User: My target is a bacterial N-acetyltransferase domain-containing protein: MKLIRPDRKYIQSYIEANEEDEMFRPHVERRFNNPETIIERAYNFEHGINLPINYVRATTFWLIDNEKFIGEISIRHELNSFLINYDGHIGYEIRQSECRKGYGTKMLSMALMYCKETLNLHKVLITCDDDNIGSIKVIENNGGILENKVKNRLPRGNVTTRRYWINI

My starting binder is this nanobody: QLQLVESGGGLVQAGGSLRLSCTASGSAHTMGWFRQGPGKEREFVASIGVFYGSTYYADSVKGRFTISRDNAKNTLYLQMNSLKSEDTAVYYCAASIDEVRPHRYHHWGKGTRVTVSS

Where does it sit?

Expert: It is modelled across a mixed surface of target residues: aromatic F45 and Y55 near basic R41, strands carrying E72, S74, R76, Y92 and E93, and a nonpolar patch at L154 and P155. The binder's segment from D98 to R101 lies against those strands. Numbering is sequential along each chain, with no antibody scheme. All structures and changes in binding here are predictions, not measurements.

User: How does F51L compare with the starting sequence in predicted affinity?

Expert: Binder F51 rests against target R41, F45 and P52. The mutant is predicted to fall short of the start, so F51 stays. It yields no reliable pose, but leucine may be too small to replace a ring beside an arginine and another ring.

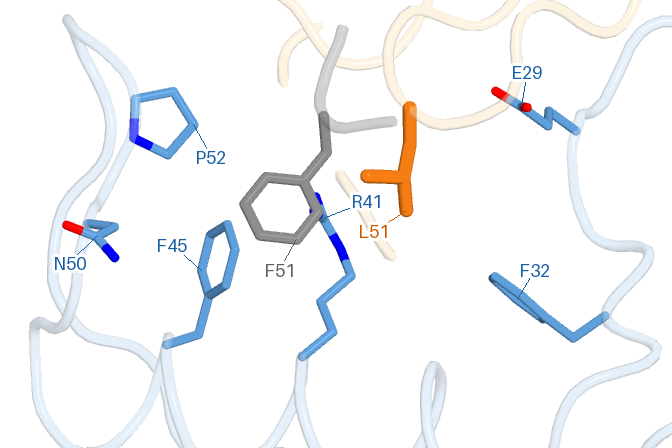
F51L is shown near target R41, F45 and P52, with the old side chain gray, the new one orange and target residues blue. These views use one predicted model apiece and draw its polar contacts as dashes; the text follows the consensus of the predictions, so the two can differ.

User: Evaluate Y52E: better binder, worse binder, or equivalent?

Expert: Binder Y52 lies against target T37 and R41. The prediction is a better binder, so this mutant becomes the parent sequence, the one on which changes are built. E52 touches target R31 and forms a salt bridge with R41, while binder S27 loses its hydrogen bond to the target's I53 backbone. An acid probably suits this arginine-rich area.

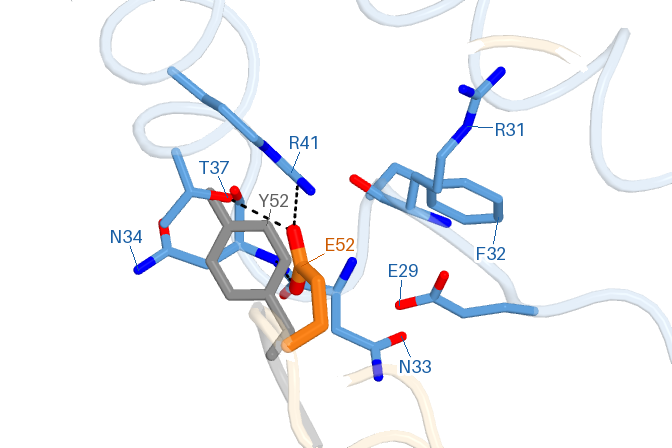
Y52E is shown with target R31, T37 and R41, the old binder laid onto the new pose.

User: I'm worried Y56I might wreck binding. Should I be?

Expert: In the parent sequence, Y56 hydrogen-bonds to target E22 and touches P26, H27 and V28. Predicted binding is about the same, and Y56 is retained. Isoleucine meets target E29 and R30 instead, and binder E52 picks up target F32, so the new contacts may offset the old.

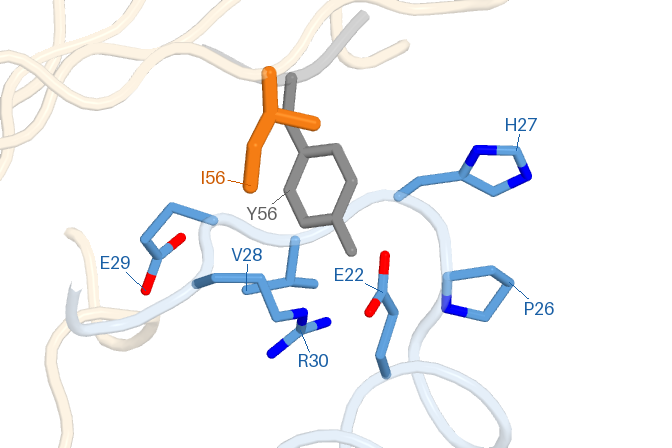
Y56I is shown beside target E22 and the stretch from P26 to R30.

User: How does A28V+E99W+H106L compare with the parent sequence?

Expert: Binder A28 grazes target Y55. Binder E99 pairs with target R76, touches S74 and makes a backbone hydrogen bond to R31. Binder H106 lies against target F82 and L154 and hydrogen-bonds to D87 and N152. The mutant falls far short in predicted affinity and is dropped. No dependable pose emerges. Losing the polar bonds of E99 and H106 is a plausible cause, but no single change can be blamed.

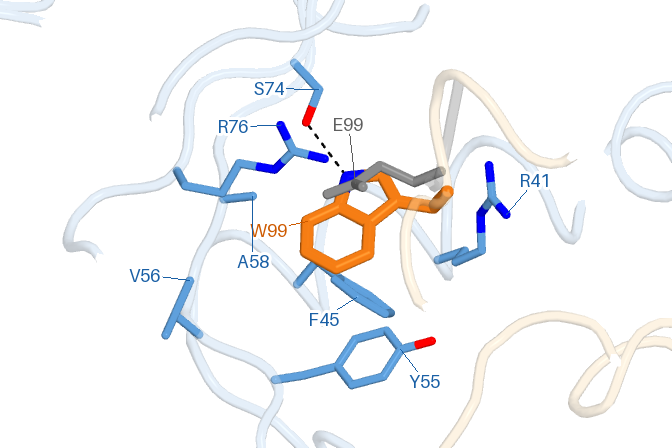
E99W is shown with target F45, S74 and R76.

User: Is A28I+R101W+Y105W better, worse or equivalent?

Expert: Binder A28 brushes target Y55, binder R101 touches target E93 near the like-charged R76, and binder Y105 rests on target P155. This is computed to be a far worse binder and is set aside. The complex cannot be placed with confidence. Added bulk may be responsible, though the three effects cannot be separated.

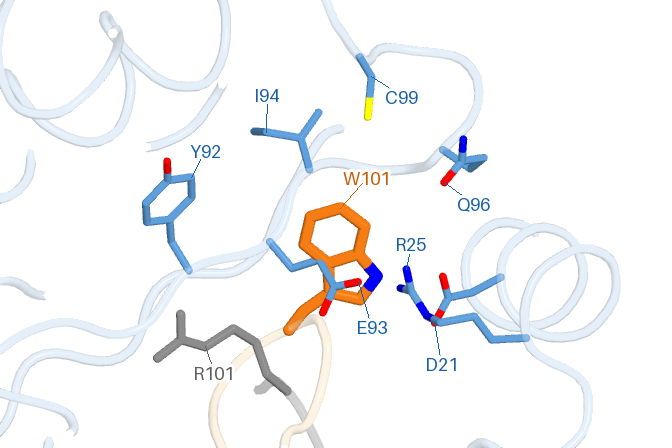
R101W is shown near target Y92 and E93, the mutant laid onto the earlier design's pose.

User: Should I worry about R101Y on its own?

Expert: Binder R101 sits by both acidic E93 and basic R76 of the target. Yes, binding is predicted to worsen sharply, so arginine stays. There is no trustworthy pose, but attraction to E93 may matter more than repulsion from R76.

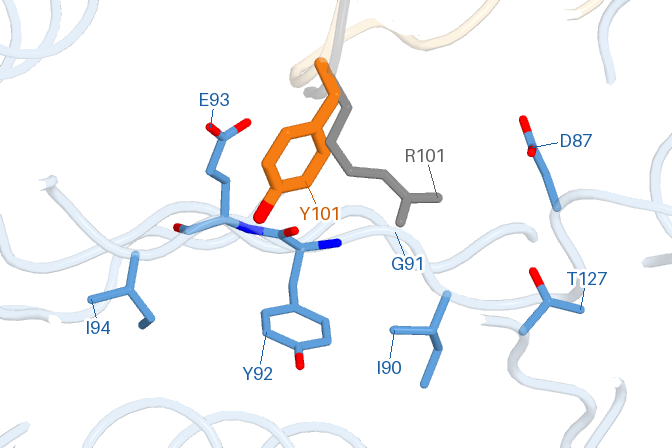
R101Y is shown near target D87, Y92 and E93, the mutant laid onto the earlier design's pose.

User: How does I97Y measure up?

Expert: Binder I97 contacts target Y55 and F82, and its backbone hydrogen-bonds to Y55. Predicted affinity falls far below that of the parent sequence, which stands. With no settled pose, I can only infer that tyrosine is too large for the space by those rings.

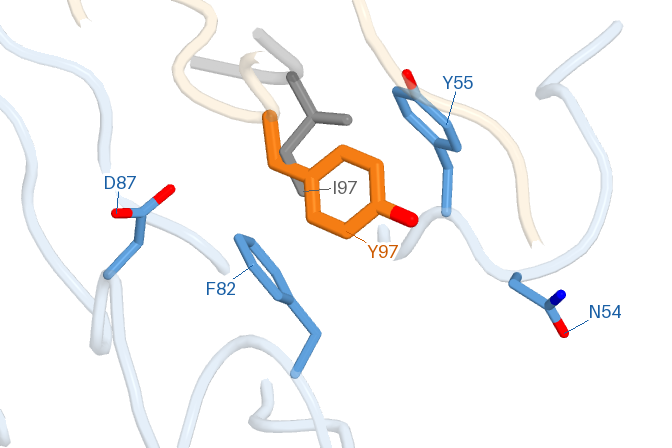
I97Y is shown with target Y55 and F82.

User: Evaluate E52D+S54D+D98S: better, worse or equivalent?

Expert: Binder E52 forms a salt bridge with target R41, and binder S54 hydrogen-bonds to target N33 and the R30 backbone. Binder D98 pairs with target R76, close to acidic D87. The prediction is a far worse binder, and none of the changes is kept. The pose is uncertain. A shorter acid at 52, a new charge at 54 or the missing charge at 98 could each contribute.

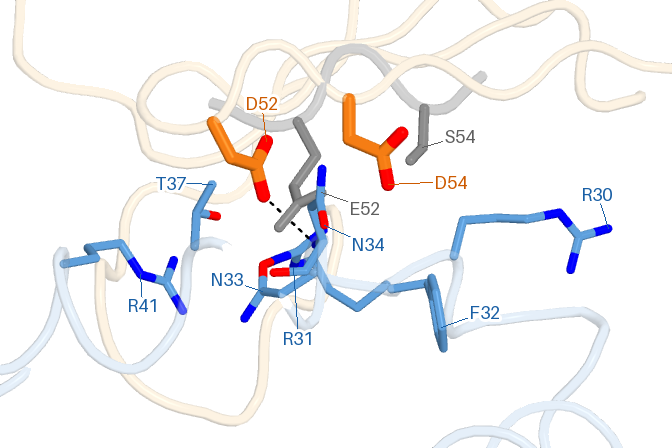
E52D+S54D is shown with target R30, N33 and R41.

User: Could I97S wreck binding?

Expert: It replaces the binder side chain that touches target Y55 and F82. Yes, binding is expected to be much weaker, and I97 stays. No reliable pose results. Serine probably offers too little nonpolar surface, which together with I97Y suggests a need for a medium-sized hydrophobic residue.

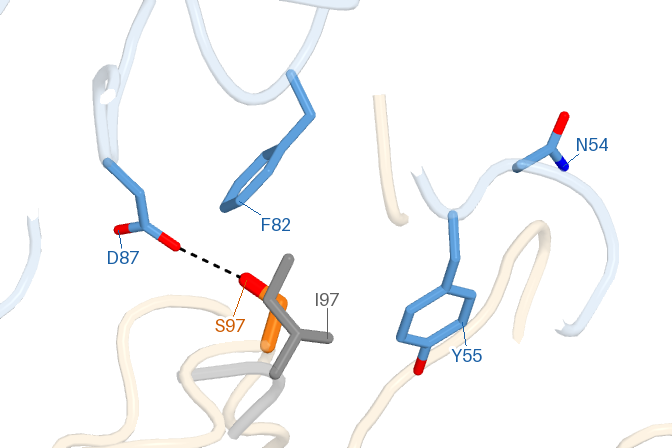
I97S is shown with target N54, Y55 and F82.

User: Where does H29M stand against the parent sequence?

Expert: Binder H29 leans on target Y55 and makes a backbone hydrogen bond to it. The mutant is predicted to outperform the parent sequence by a wide margin and replaces it, carrying H29M+Y52E. M29 keeps both interactions and also reaches target R41 and F45. Binder E52 gains contact with target T37, and binder R101 with target Y92. A flexible, nonpolar chain likely fills this aromatic patch better than histidine.

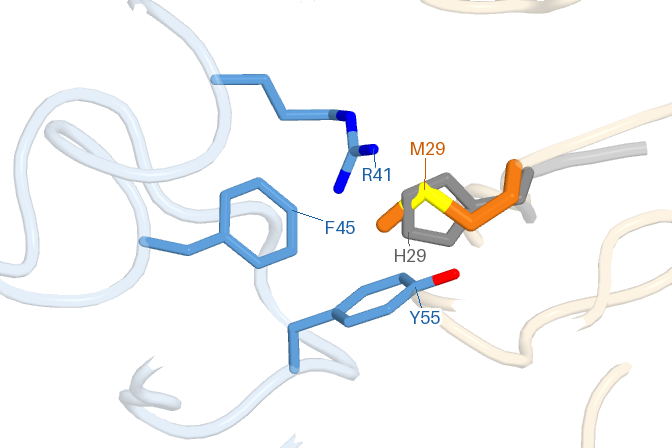
H29M is shown with target R41, F45 and Y55.

User: Is E52I a better, worse or equivalent binder?

Expert: In the current parent sequence, E52 rests against target T37. The mutant is modelled as far worse, so glutamate remains. I52 touches target N33. Binder F51 loses target F45 and binder Y56 loses target R30, although binder R101 and H106 gain bonds to target D87 and N152, respectively. Like tyrosine, isoleucine may suit these polar, basic surroundings less well than glutamate.

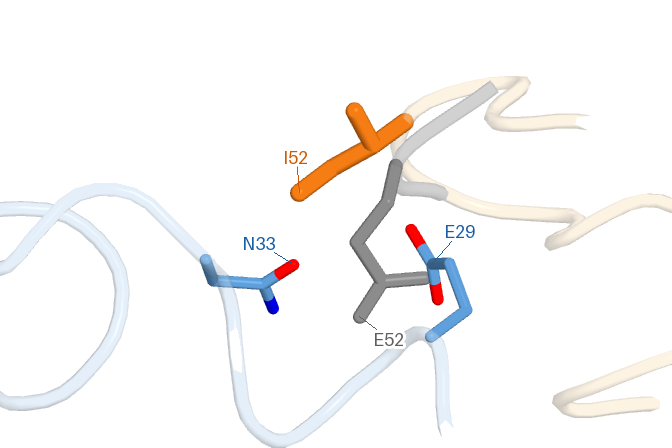
E52I is shown with target E29 and N33, the old binder laid onto the new pose.

User: Should I be concerned about F51L in this parent sequence?

Expert: Binder F51 now lies against target R41 and F45. Yes, predicted binding drops steeply, and the change is rejected. L51 only grazes R41 and no longer reaches F45. Binder V100 and R101 also lose contact with target G91 and Y92, respectively. This supports the idea that position 51 needs a ring's reach.

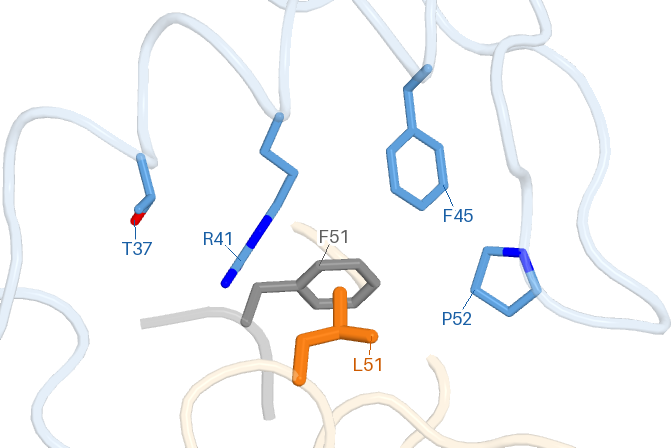
F51L is shown with target T37, R41, F45 and P52.

User: How does G49R+F51Y+I97L compare?

Expert: Binder G49 has no stable target contact, binder F51 meets target R41 and F45, and binder I97 meets target Y55 and F82. The mutant comes out ahead in predicted affinity, and all three changes join the parent sequence. R49 forms a salt bridge with target E29, lies against F32 and hydrogen-bonds to the R31 backbone. Binder F44 and S47 also engage E29, with F44 leaving target H27. Y51 preserves the ring's contacts, while L97 keeps Y55 but loses F82. The network around E29 could explain the gain, but no change is tested alone.

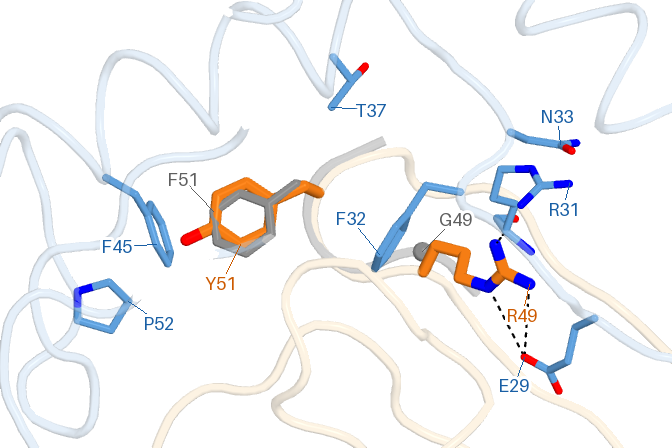
G49R+F51Y is shown with target E29, R31, F32 and F45.

User: Evaluate E99P+H103Y+H106Y: better, worse or equivalent?

Expert: Binder E99 pairs with target R76, touches F45, and hydrogen-bonds to S74 and, through its backbone, R41. Binder H103 skims target E29, E93 and P155, while binder H106 hydrogen-bonds to target D87 and N152. A far worse binder is predicted, and the parent sequence stands. P99 still touches S74 and R76, and Y106 meets target Y86, N152 and L154, but both positions lose their polar bonds. New hydrogen bonds from Y103 to target R25 and E93 apparently cannot compensate, though each change's share is unknown.

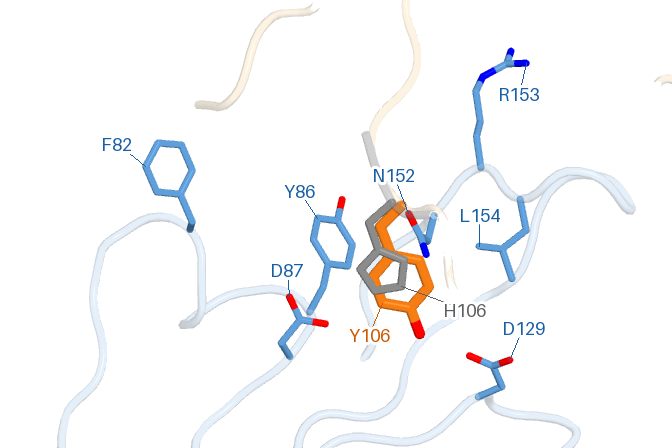
H106Y is shown with target Y86, D87, N152 and L154.

User: I'm uneasy about L97F. Should I be?

Expert: Binder L97 touches target Y55 and holds it through a backbone hydrogen bond. Yes, computed binding is much poorer, so leucine stays. F97 contacts target F82 and its backbone bonds to R76, but it leaves Y55, and binder E52 loses target N33. As with tyrosine, a ring seems too bulky here.

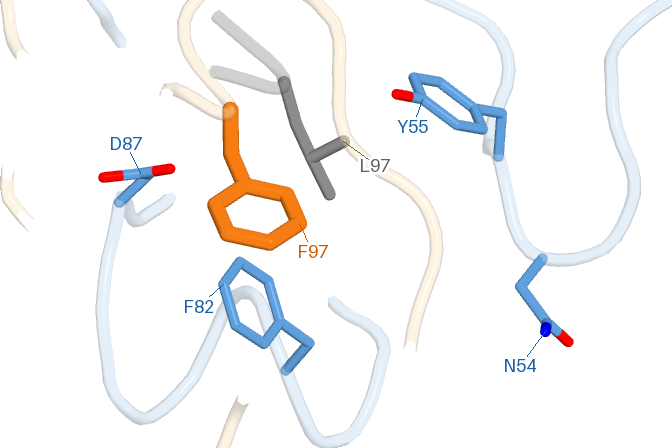
L97F is shown with target Y55, F82 and D87.

User: How does R101I fare against the parent sequence?

Expert: Binder R101 lies along target Y92 and E93. The mutant trails far behind in predicted affinity and is discarded. Isoleucine touches the same two residues, so the local contacts do not explain the drop. Losing positive charge near E93 may matter, as may binder S27 slipping from target P52 and N54.

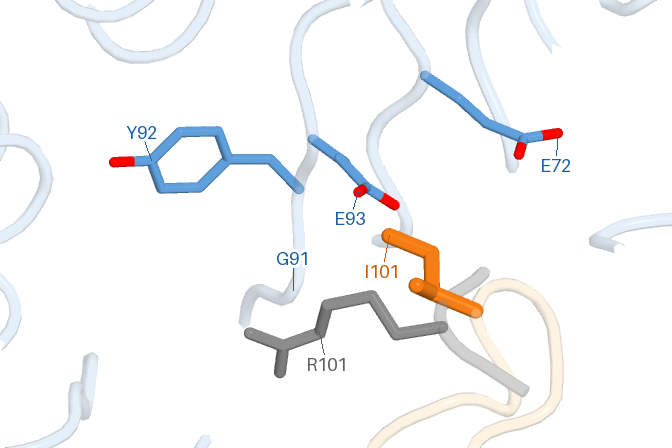
R101I is shown with target E72, Y92 and E93.

User: And R101W alone: better, worse or equivalent?

Expert: It replaces the same arginine beside target Y92 and E93. The prediction is far worse, and R101 is kept. Tryptophan spreads over target E72 to S74 and G91 to E93, but the pose shifts, and binder M29 loses target R41. Tyrosine, isoleucine and tryptophan all lack arginine's charge, and a broader contact does not seem to replace it.

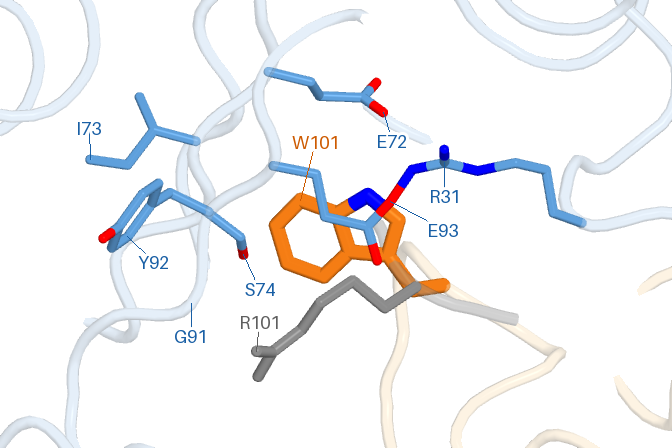
R101W is shown with target E72 to S74 and G91 to E93.

User: Is V100F a risk to binding?

Expert: Binder V100 nestles against target E72, I73, S74, G91 and Y92. Yes, binding is predicted to weaken greatly, so valine stays. F100 touches only target T60 and S74, suggesting that the ring cannot fit where valine sits.

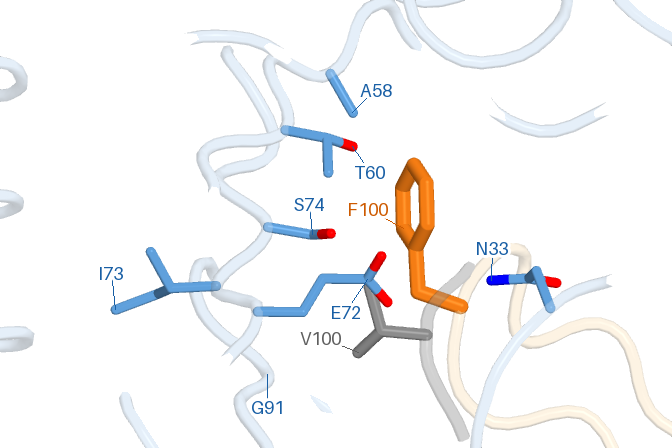
V100F is shown with target T60, E72, S74 and G91.

User: Which design is best overall, and what does this target want?

Expert: The best carries H29M+G49R+F51Y+Y52E+I97L and is predicted to bind far better than the start, with a confidently modelled interface. Its sequence is: QLQLVESGGGLVQAGGSLRLSCTASGSAMTMGWFRQGPGKEREFVASIRVYEGSTYYADSVKGRFTISRDNAKNTLYLQMNSLKSEDTAVYYCAASLDEVRPHRYHHWGKGTRVTVSS

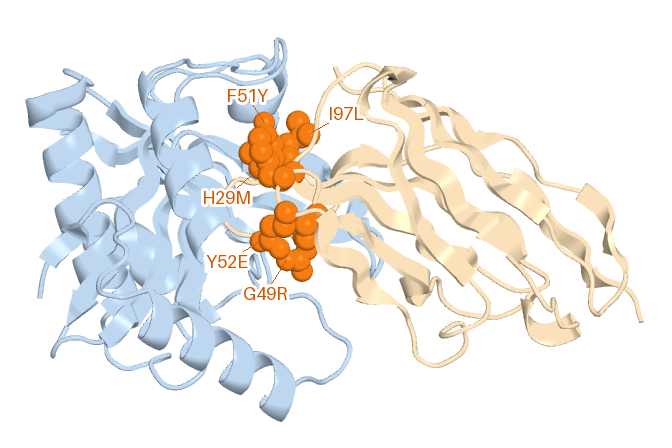
The whole final complex is shown with the target pale blue, the binder pale orange and side chains that differ from the start as orange spheres.

At the target's R41, F45 and Y55 patch, the predictions favor methionine at binder position 29, an aromatic ring at 51 and a medium aliphatic residue at 97. Along the polar target stretch from E29 to T37, they favor glutamate at binder position 52 and possibly arginine at 49, whose support comes only from a combined mutant.

Against the target's strands, they favor compact V100 and positively charged R101 in the binder. Binder D98 and E99, paired with target R76, and binder H106, bonded to target D87 and N152, also look worth preserving, though that evidence comes from grouped changes. Binder position 56 accepts either tyrosine or isoleucine.

The predictions argue against leucine at 51, isoleucine at 52, rings or serine at 97, a bulky ring at 100 and uncharged hydrophobic residues at 101, even one that touches more of the target.